# Substitutions in a nanobody against a RelE/StbE family toxin

The target is a bacterial mRNA interferase toxin of the RelE/StbE family, from a type II toxin-antitoxin system. The site is largely helical, bordered by a strand and loops, and mixes hydrophobic side chains with lysines.

Target sequence: MKRKIEYSPGYLRDAKKIAKKYPHLKKSYTELLDKLSNNPFNPTLRTHPLKGNLEGKYACSLTYELRVVFKLYDDIVHLLDIGSHDEVY

Starting nanobody (VHH): DVQLVESGGGLVQPGGSLRLSCVASGFTFNKYVMGWVRQAPGKGLEWVSEIDIVGFIGYADSVKGRFAISRDNAKNTLYLQMNRLKPEDTAVYYCARGEAGKGNFDYAGQGTQVTVSS

In silico complex, binder last:
Amino acid sequence: MKRKIEYSPGYLRDAKKIAKKYPHLKKSYTELLDKLSNNPFNPTLRTHPLKGNLEGKYACSLTYELRVVFKLYDDIVHLLDIGSHDEVY
Amino acid sequence: DVQLVESGGGLVQPGGSLRLSCVASGFTFNKYVMGWVRQAPGKGLEWVSEIDIVGFIGYADSVKGRFAISRDNAKNTLYLQMNRLKPEDTAVYYCARGEAGKGNFDYAGQGTQVTVSS
């Protein structure tokens, strides 16, 4: 079942910076959102659960260095942050 | 109801410029991918350009370098600056919206005619 994508204000702020800095990532970004909507655990996303103060959340890869942090509900993928490993963890 | 109202079309000579506008209402503009599709006489729809909610932009190869898409979320308005127009750009231009990550548009306006002719 496809999930709707919801965006936190923090995600939007950081994603706008990523789009400005890395405009060449448009195709990868669109594909990542499509995959998250269809199956957040698609192997190409490299989705993994987070621990500690981020428990209950997941991260997946836009690029080797750039991560998207999200939370799952039955019908929603809630995007929480995007950035480099150090910026989101 | 969703409304997308295009304007700015017209008759222009080859090499000229036009700026299309699209005023949106009936939905939260800043949460949608916005774009332009066009339909030349007797042809199917052609994707022209899009700008997503975070500012990623795409262009069809046929317009890259000549057209510039932008959006003003405060005014619920989408723009297409069209430069160095060619007769092949003659078409009805439709403003369209889509959900992020879907790769397609789900609503389009009524269109504005652009005619590029000597």

All structures and binding outcomes here are computed predictions, not measurements. Numbering runs sequentially along each chain, without an antibody scheme, and every substitution is in the binder.

In the first working design, binder Ile53, Val54 and Phe56 supply the packing, Glu50 forms a salt bridge with target Lys26, and binder Lys102 hydrogen-bonds to target Ser37.

## Round 1: Gly58Leu

The predicted effect of Gly58Leu is strongly unfavorable for binding. Gly58 only grazes target Lys26, and the leucine variant cannot be placed reliably. There may be no room here for a bulky side chain.

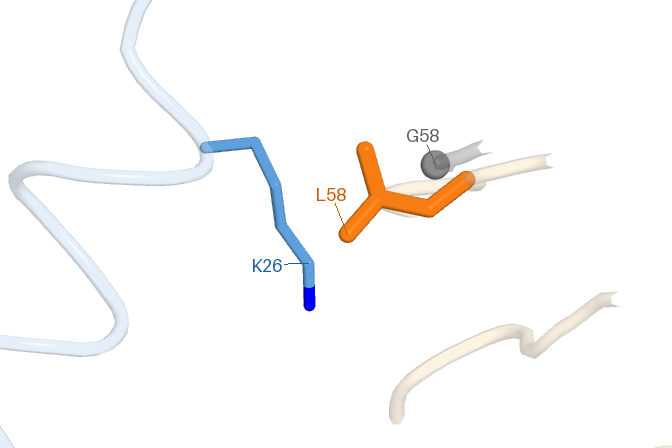
Gly58Leu beside target Lys26, with the old residue gray, the new one orange and the target's residues blue. The close-ups each come from a single predicted structure, whose polar contacts are dashed; some don't hold up in repeat predictions, and the text doesn't count them.

## Round 2: Phe56Tyr and Ala100Ser

Together, Phe56Tyr and Ala100Ser seem to hurt predicted binding badly. Phe56 nestles among target Ala19, Pro23, Leu25, Lys26 and Tyr29, while binder Ala100 skims target Ile5, Tyr7 and Leu33. No dependable complex emerges. Both substitutions bring hydroxyls to largely nonpolar surroundings, so either could be responsible.

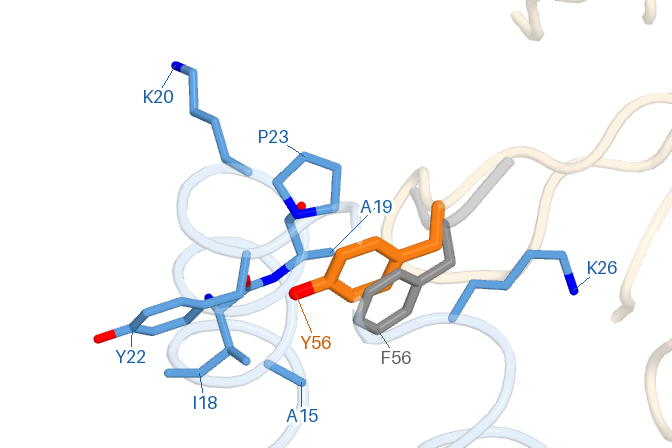
Phe56Tyr overlaid on the working design's pose, near target Ala19, Pro23 and Lys26.

## Round 3: Glu50Arg

With Glu50Arg, modelled binding deteriorates sharply versus the working design. Glu50 lies against target Lys26 and pairs with its charge. The variant's position is uncertain, but arginine plausibly turns that attraction into repulsion.

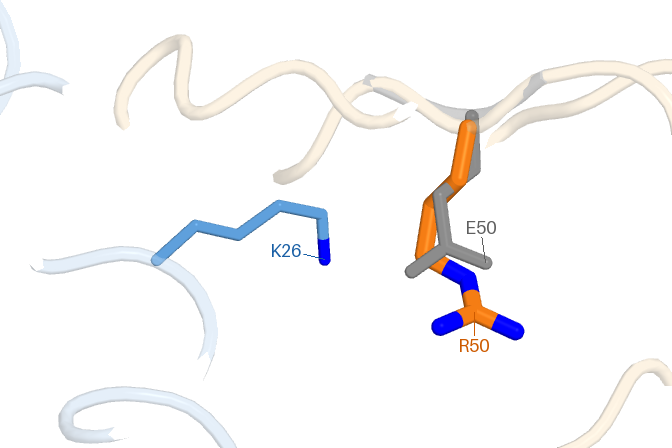
Glu50Arg overlaid on the working design's pose, beside target Lys26.

## Round 4: Asp52Asn and Phe56Trp

Given Asp52Asn and Phe56Trp, binding is expected to diminish. The first removes a charge at the edge of target Tyr29, and the second enlarges the ring lying between target Ala19 and Lys26. Either lost charge or crowding could matter, and the modelled arrangement is too doubtful to distinguish them.

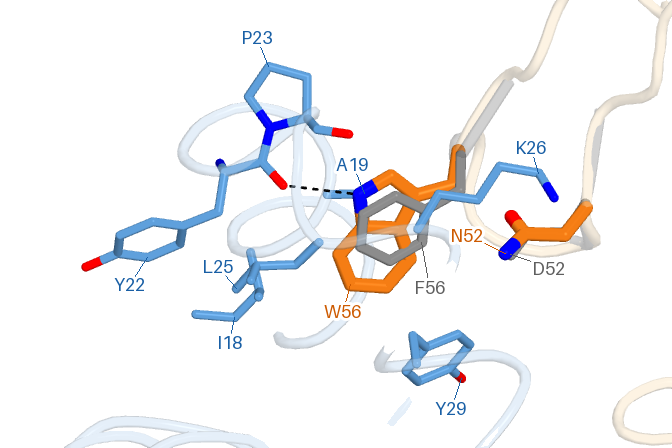
Asp52Asn and Phe56Trp, with target residues including Ala19, Lys26 and Tyr29.

## Round 5: Ala100Glu

With Ala100Glu installed, the nanobody is predicted to be an inferior binder. Glutamate presses against target Leu33, which alanine only brushes. Closer contact probably fails to repay the cost of drawing a charge out of water toward a hydrophobic surface.

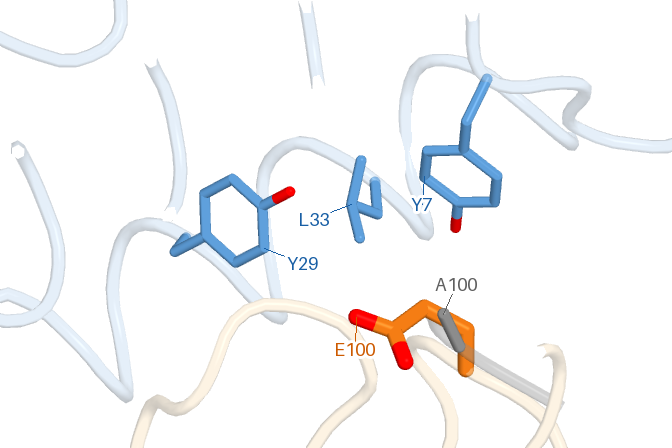
Ala100Glu with target Tyr7, Tyr29 and Leu33.

## Round 6: Phe56Leu

The computed effect of Phe56Leu is unfavorable for binding. Phenylalanine's broad contact, spanning target Ala19 to Tyr29, gives way to an uncertain placement. Leucine is also hydrophobic, which suggests that the ring's size and flat shape matter.

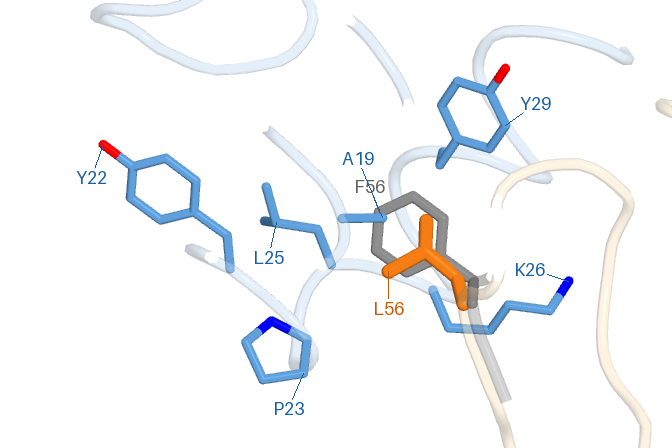
Phe56Leu among target Ala19, Pro23, Leu25, Lys26 and Tyr29.

## Round 7: Ile53Val and Lys102Arg

Ile53Val and Lys102Arg together seem to help predicted binding greatly, and this variant becomes the working design. The shorter Val53 keeps its contact with target Tyr7 but gives up target Leu12. Arg102 loses lysine's hydrogen bond to target Ser37 and lies against target Lys2, although their like charges remain close.

Nearby, binder Ala100 now packs against target Ile5, and binder Gly101 gains a backbone hydrogen bond to target Lys2. A better-seated loop may explain the gain, but neither substitution can take the credit alone.

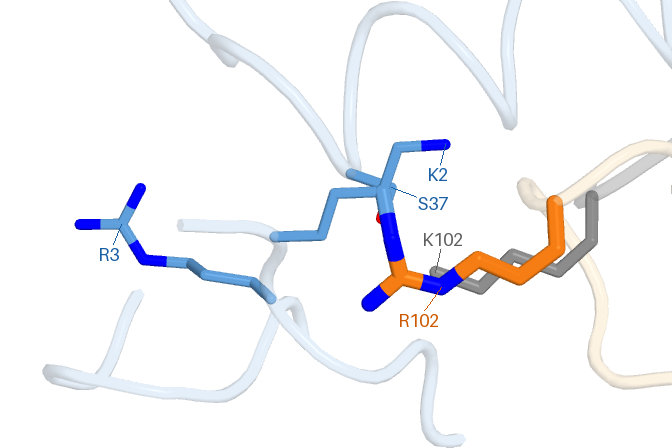
Lys102Arg with target Lys2, Arg3 and Ser37.

## Round 8: Asp52Asn and Asn104Gly

After Asp52Asn and Asn104Gly, computed binding falls far below that of the working design. Asp52 only skims target Tyr29, binder Asn104 has no steady partner, and the variant finds no convincing placement. These contacts do not explain so large a loss.

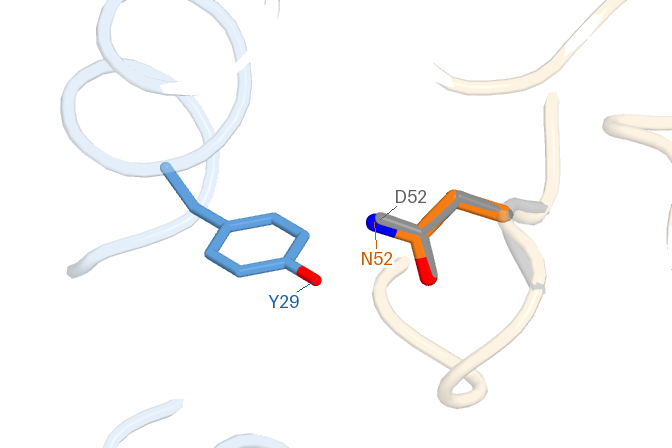
Asp52Asn overlaid on the working design's pose, beside target Tyr29.

## Round 9: Val54Asp and Ala100Asp

Given Val54Asp and Ala100Asp, expected binding is greatly diminished. Val54 rests on target Ala15, Lys16 and Tyr29, and binder Ala100 on target Ile5. The variant has no reliable fit. Partly burying a carboxylate is probably costly at either position.

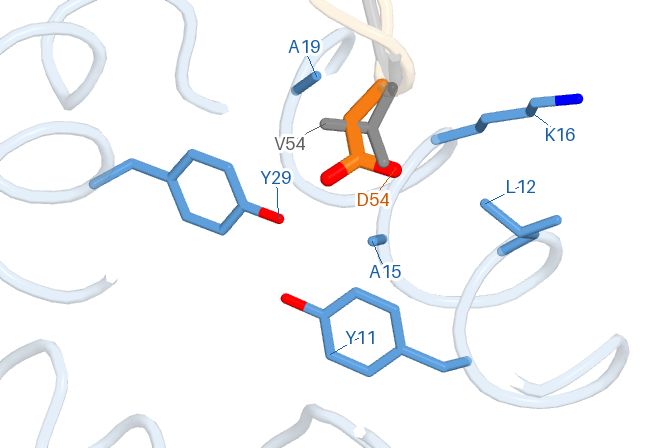
Val54Asp overlaid on the working design's pose, near target Ala15, Lys16 and Tyr29.

## Round 10: Phe56Leu and Ala100Glu

With Phe56Leu and Ala100Glu installed, the nanobody is predicted to bind far less well. It loses the ring against target Tyr29, gains a charge where alanine meets target Ile5, and cannot be positioned with confidence. Each substitution also fares worse alone in the starting design.

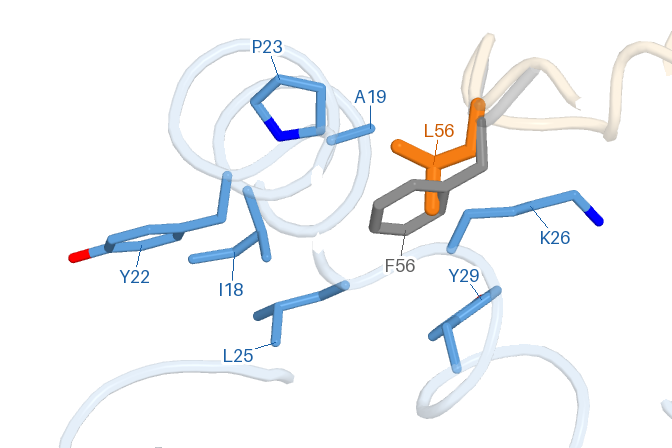
Phe56Leu overlaid on the working design's pose, near target Ala19, Leu25 and Tyr29.

## Round 11: Val54Lys and Ile57Leu

The predicted effect of Val54Lys with Ile57Leu is strongly unfavorable. Val54 contacts target Ala15, Lys16 and Tyr29, whereas binder Ile57 merely grazes target Lys26. A long cation beside target Lys16 is a plausible problem, but the geometry is unresolved and neither substitution is isolated.

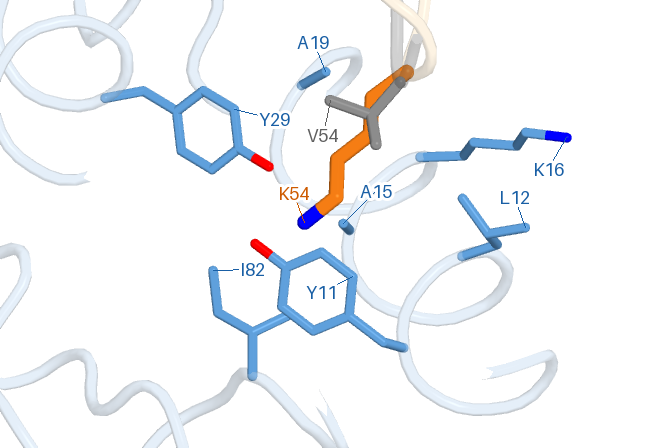
Val54Lys overlaid on the working design's pose, near target Ala15, Lys16 and Tyr29.

## Round 12: Val54Pro

The Val54Pro change seems to do little to predicted binding, and the working design keeps valine. Proline retains contact with target Ala15 and Tyr29 but loses Lys16. Binder Asp52 gains a salt bridge to target Lys26 and packing against target Tyr29, while binder Phe56 trades target Pro23 for Ile18. Gains and losses may roughly cancel.

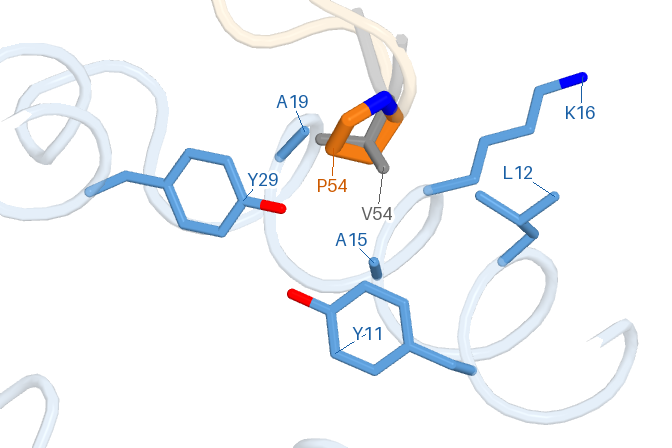
Val54Pro with target residues including Ala15, Lys16 and Tyr29.

## Round 13: Gly101Ser

With Gly101Ser, modelled binding deteriorates severely versus the working design. The backbone hydrogen bond to target Lys2 disappears, leaving only glancing contacts with target Lys2, Ile5, Leu33, Asp34 and Ser37. Binder Ala100 also loses its packing against target Ile5. Glycine probably permits a close approach or backbone shape that serine cannot match.

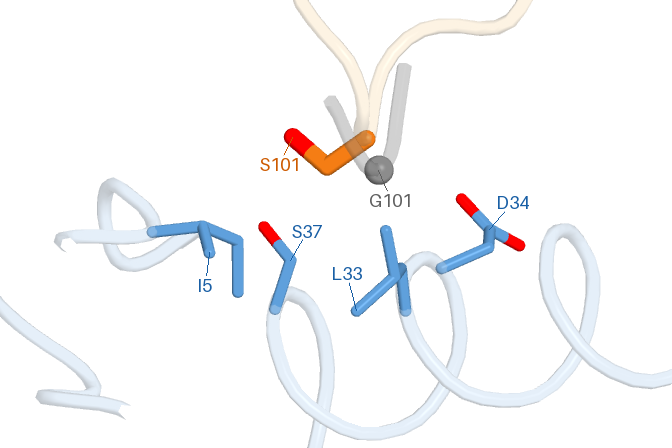
Gly101Ser with target Ile5, Leu33, Asp34 and Ser37.

## Round 14: Val54Glu

Given Val54Glu, binding is expected to be much weaker. No trustworthy arrangement replaces valine's packing against target Ala15, Lys16 and Tyr29. Although that lysine could offer a salt bridge, the spot appears to prefer a compact, nonpolar residue.

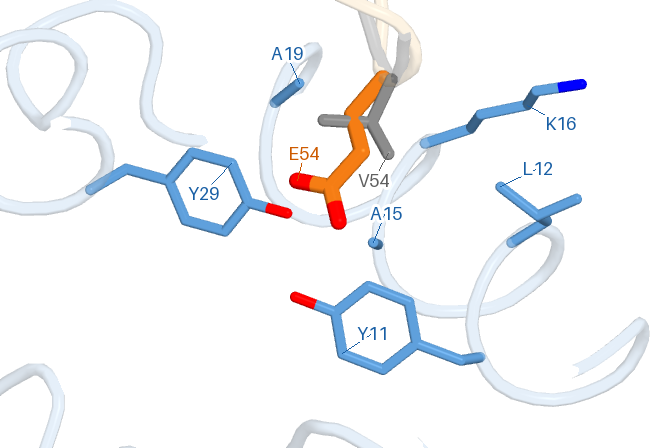
Val54Glu overlaid on the working design's pose, near target Ala15, Lys16 and Tyr29.

## Round 15: Glu50Arg and Ala100Val

With Glu50Arg and Ala100Val installed, the prediction is a markedly inferior binder. The substitutions alter the partners of target Lys26 and Ile5, and the complex becomes ill-defined. The charge reversal is damaging by itself in round 3, so this says little about valine.

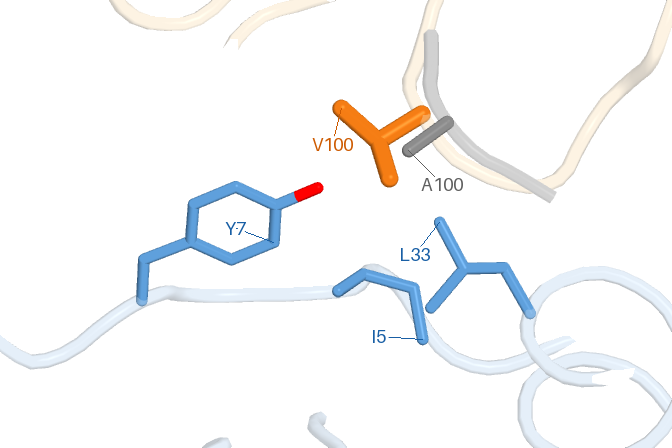
Ala100Val with target Ile5, Tyr7 and Leu33.

## Round 16: Glu50Tyr

The computed effect of Glu50Tyr is strongly unfavorable for binding. Tyrosine only brushes target Lys26 and Thr30, and the salt bridge is gone. A new backbone hydrogen bond from binder Ile57 to target Lys26 apparently cannot compensate. Since neutral and positive replacements both fare badly, the negative charge itself probably matters.

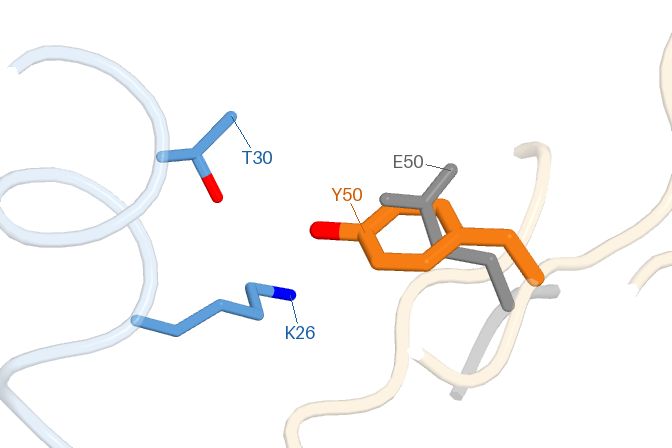
Glu50Tyr with target Lys26 and Thr30.

## Round 17: Lys31Leu

The Lys31Leu change seems to help predicted binding, and it joins the working design. Lys31 has no steady target contact, whereas leucine lightly touches target Tyr7 and Leu12. The charges of binder Arg102 and target Lys2 also no longer sit close. A more hydrophobic rim and less repulsion may both contribute.

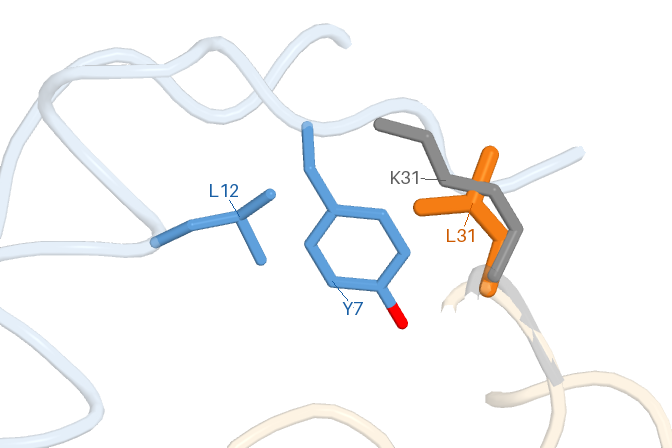
Lys31Leu with target Tyr7 and Leu12.

## Round 18: Val54Pro

With Val54Pro, now alongside Leu31, predicted binding improves over the working design, and proline is kept. As in round 12, it contacts target Ala15 and Tyr29 but releases Lys16. Binder Asp52 again gains its salt bridge to target Lys26 and packing against target Tyr29.

This time binder Phe56 reaches target Ile18 without giving up Pro23, which may explain the difference. A substitution's value can depend on the sequence around it.

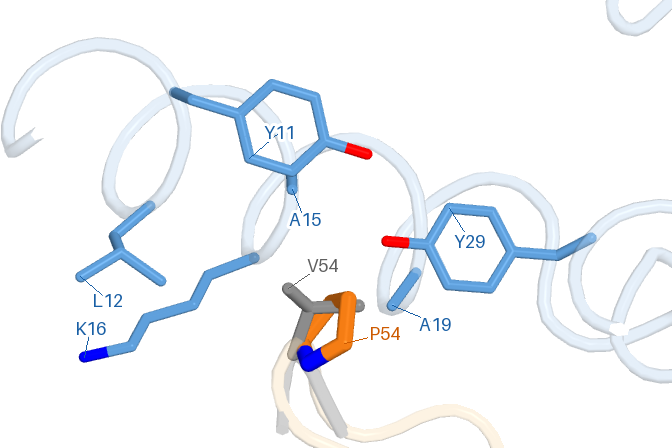
Val54Pro near target Leu12, Ala15, Lys16 and Tyr29.

## The resulting design

The best design carries Lys31Leu, Ile53Val, Val54Pro and Lys102Arg. It is predicted to bind far better than the start, with a confidently modelled interface.

Final sequence: DVQLVESGGGLVQPGGSLRLSCVASGFTFNLYVMGWVRQAPGKGLEWVSEIDVPGFIGYADSVKGRFAISRDNAKNTLYLQMNRLKPEDTAVYYCARGEAGRGNFDYAGQGTQVTVSS

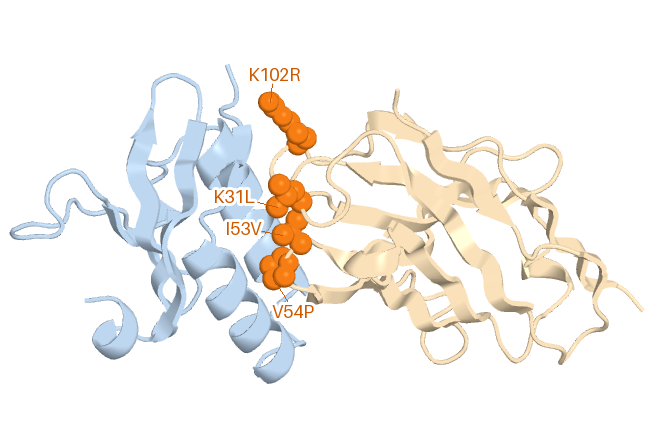
The whole final complex, with the target pale blue, the binder pale orange and side chains that differ from the start as orange spheres.

## What this target wants

The predictions favor phenylalanine at binder position 56, spread across target Ile18, Ala19, Pro23, Leu25, Lys26 and Tyr29. They also favor acidic partners for target Lys26: binder Glu50, joined in the final design by Asp52. Compact nonpolar residues suit the neighboring surface, with binder Pro54 against target Ala15 and Tyr29, and binder Val53 against target Tyr7. At binder position 31, on the rim, leucine is preferred to lysine.

Toward the target's N-terminus, the predictions favor small binder residues, with Ala100 meeting target Ile5 and Gly101 hydrogen-bonding through the backbone to target Lys2. Binder Arg102 packs alongside, though its contribution cannot be separated from that of Val53.

The changes to avoid in the binder, by these predictions, are removing the acid at 50, putting charges at 54 or 100, replacing the phenyl ring at 56, and adding bulk at Gly58 or Gly101.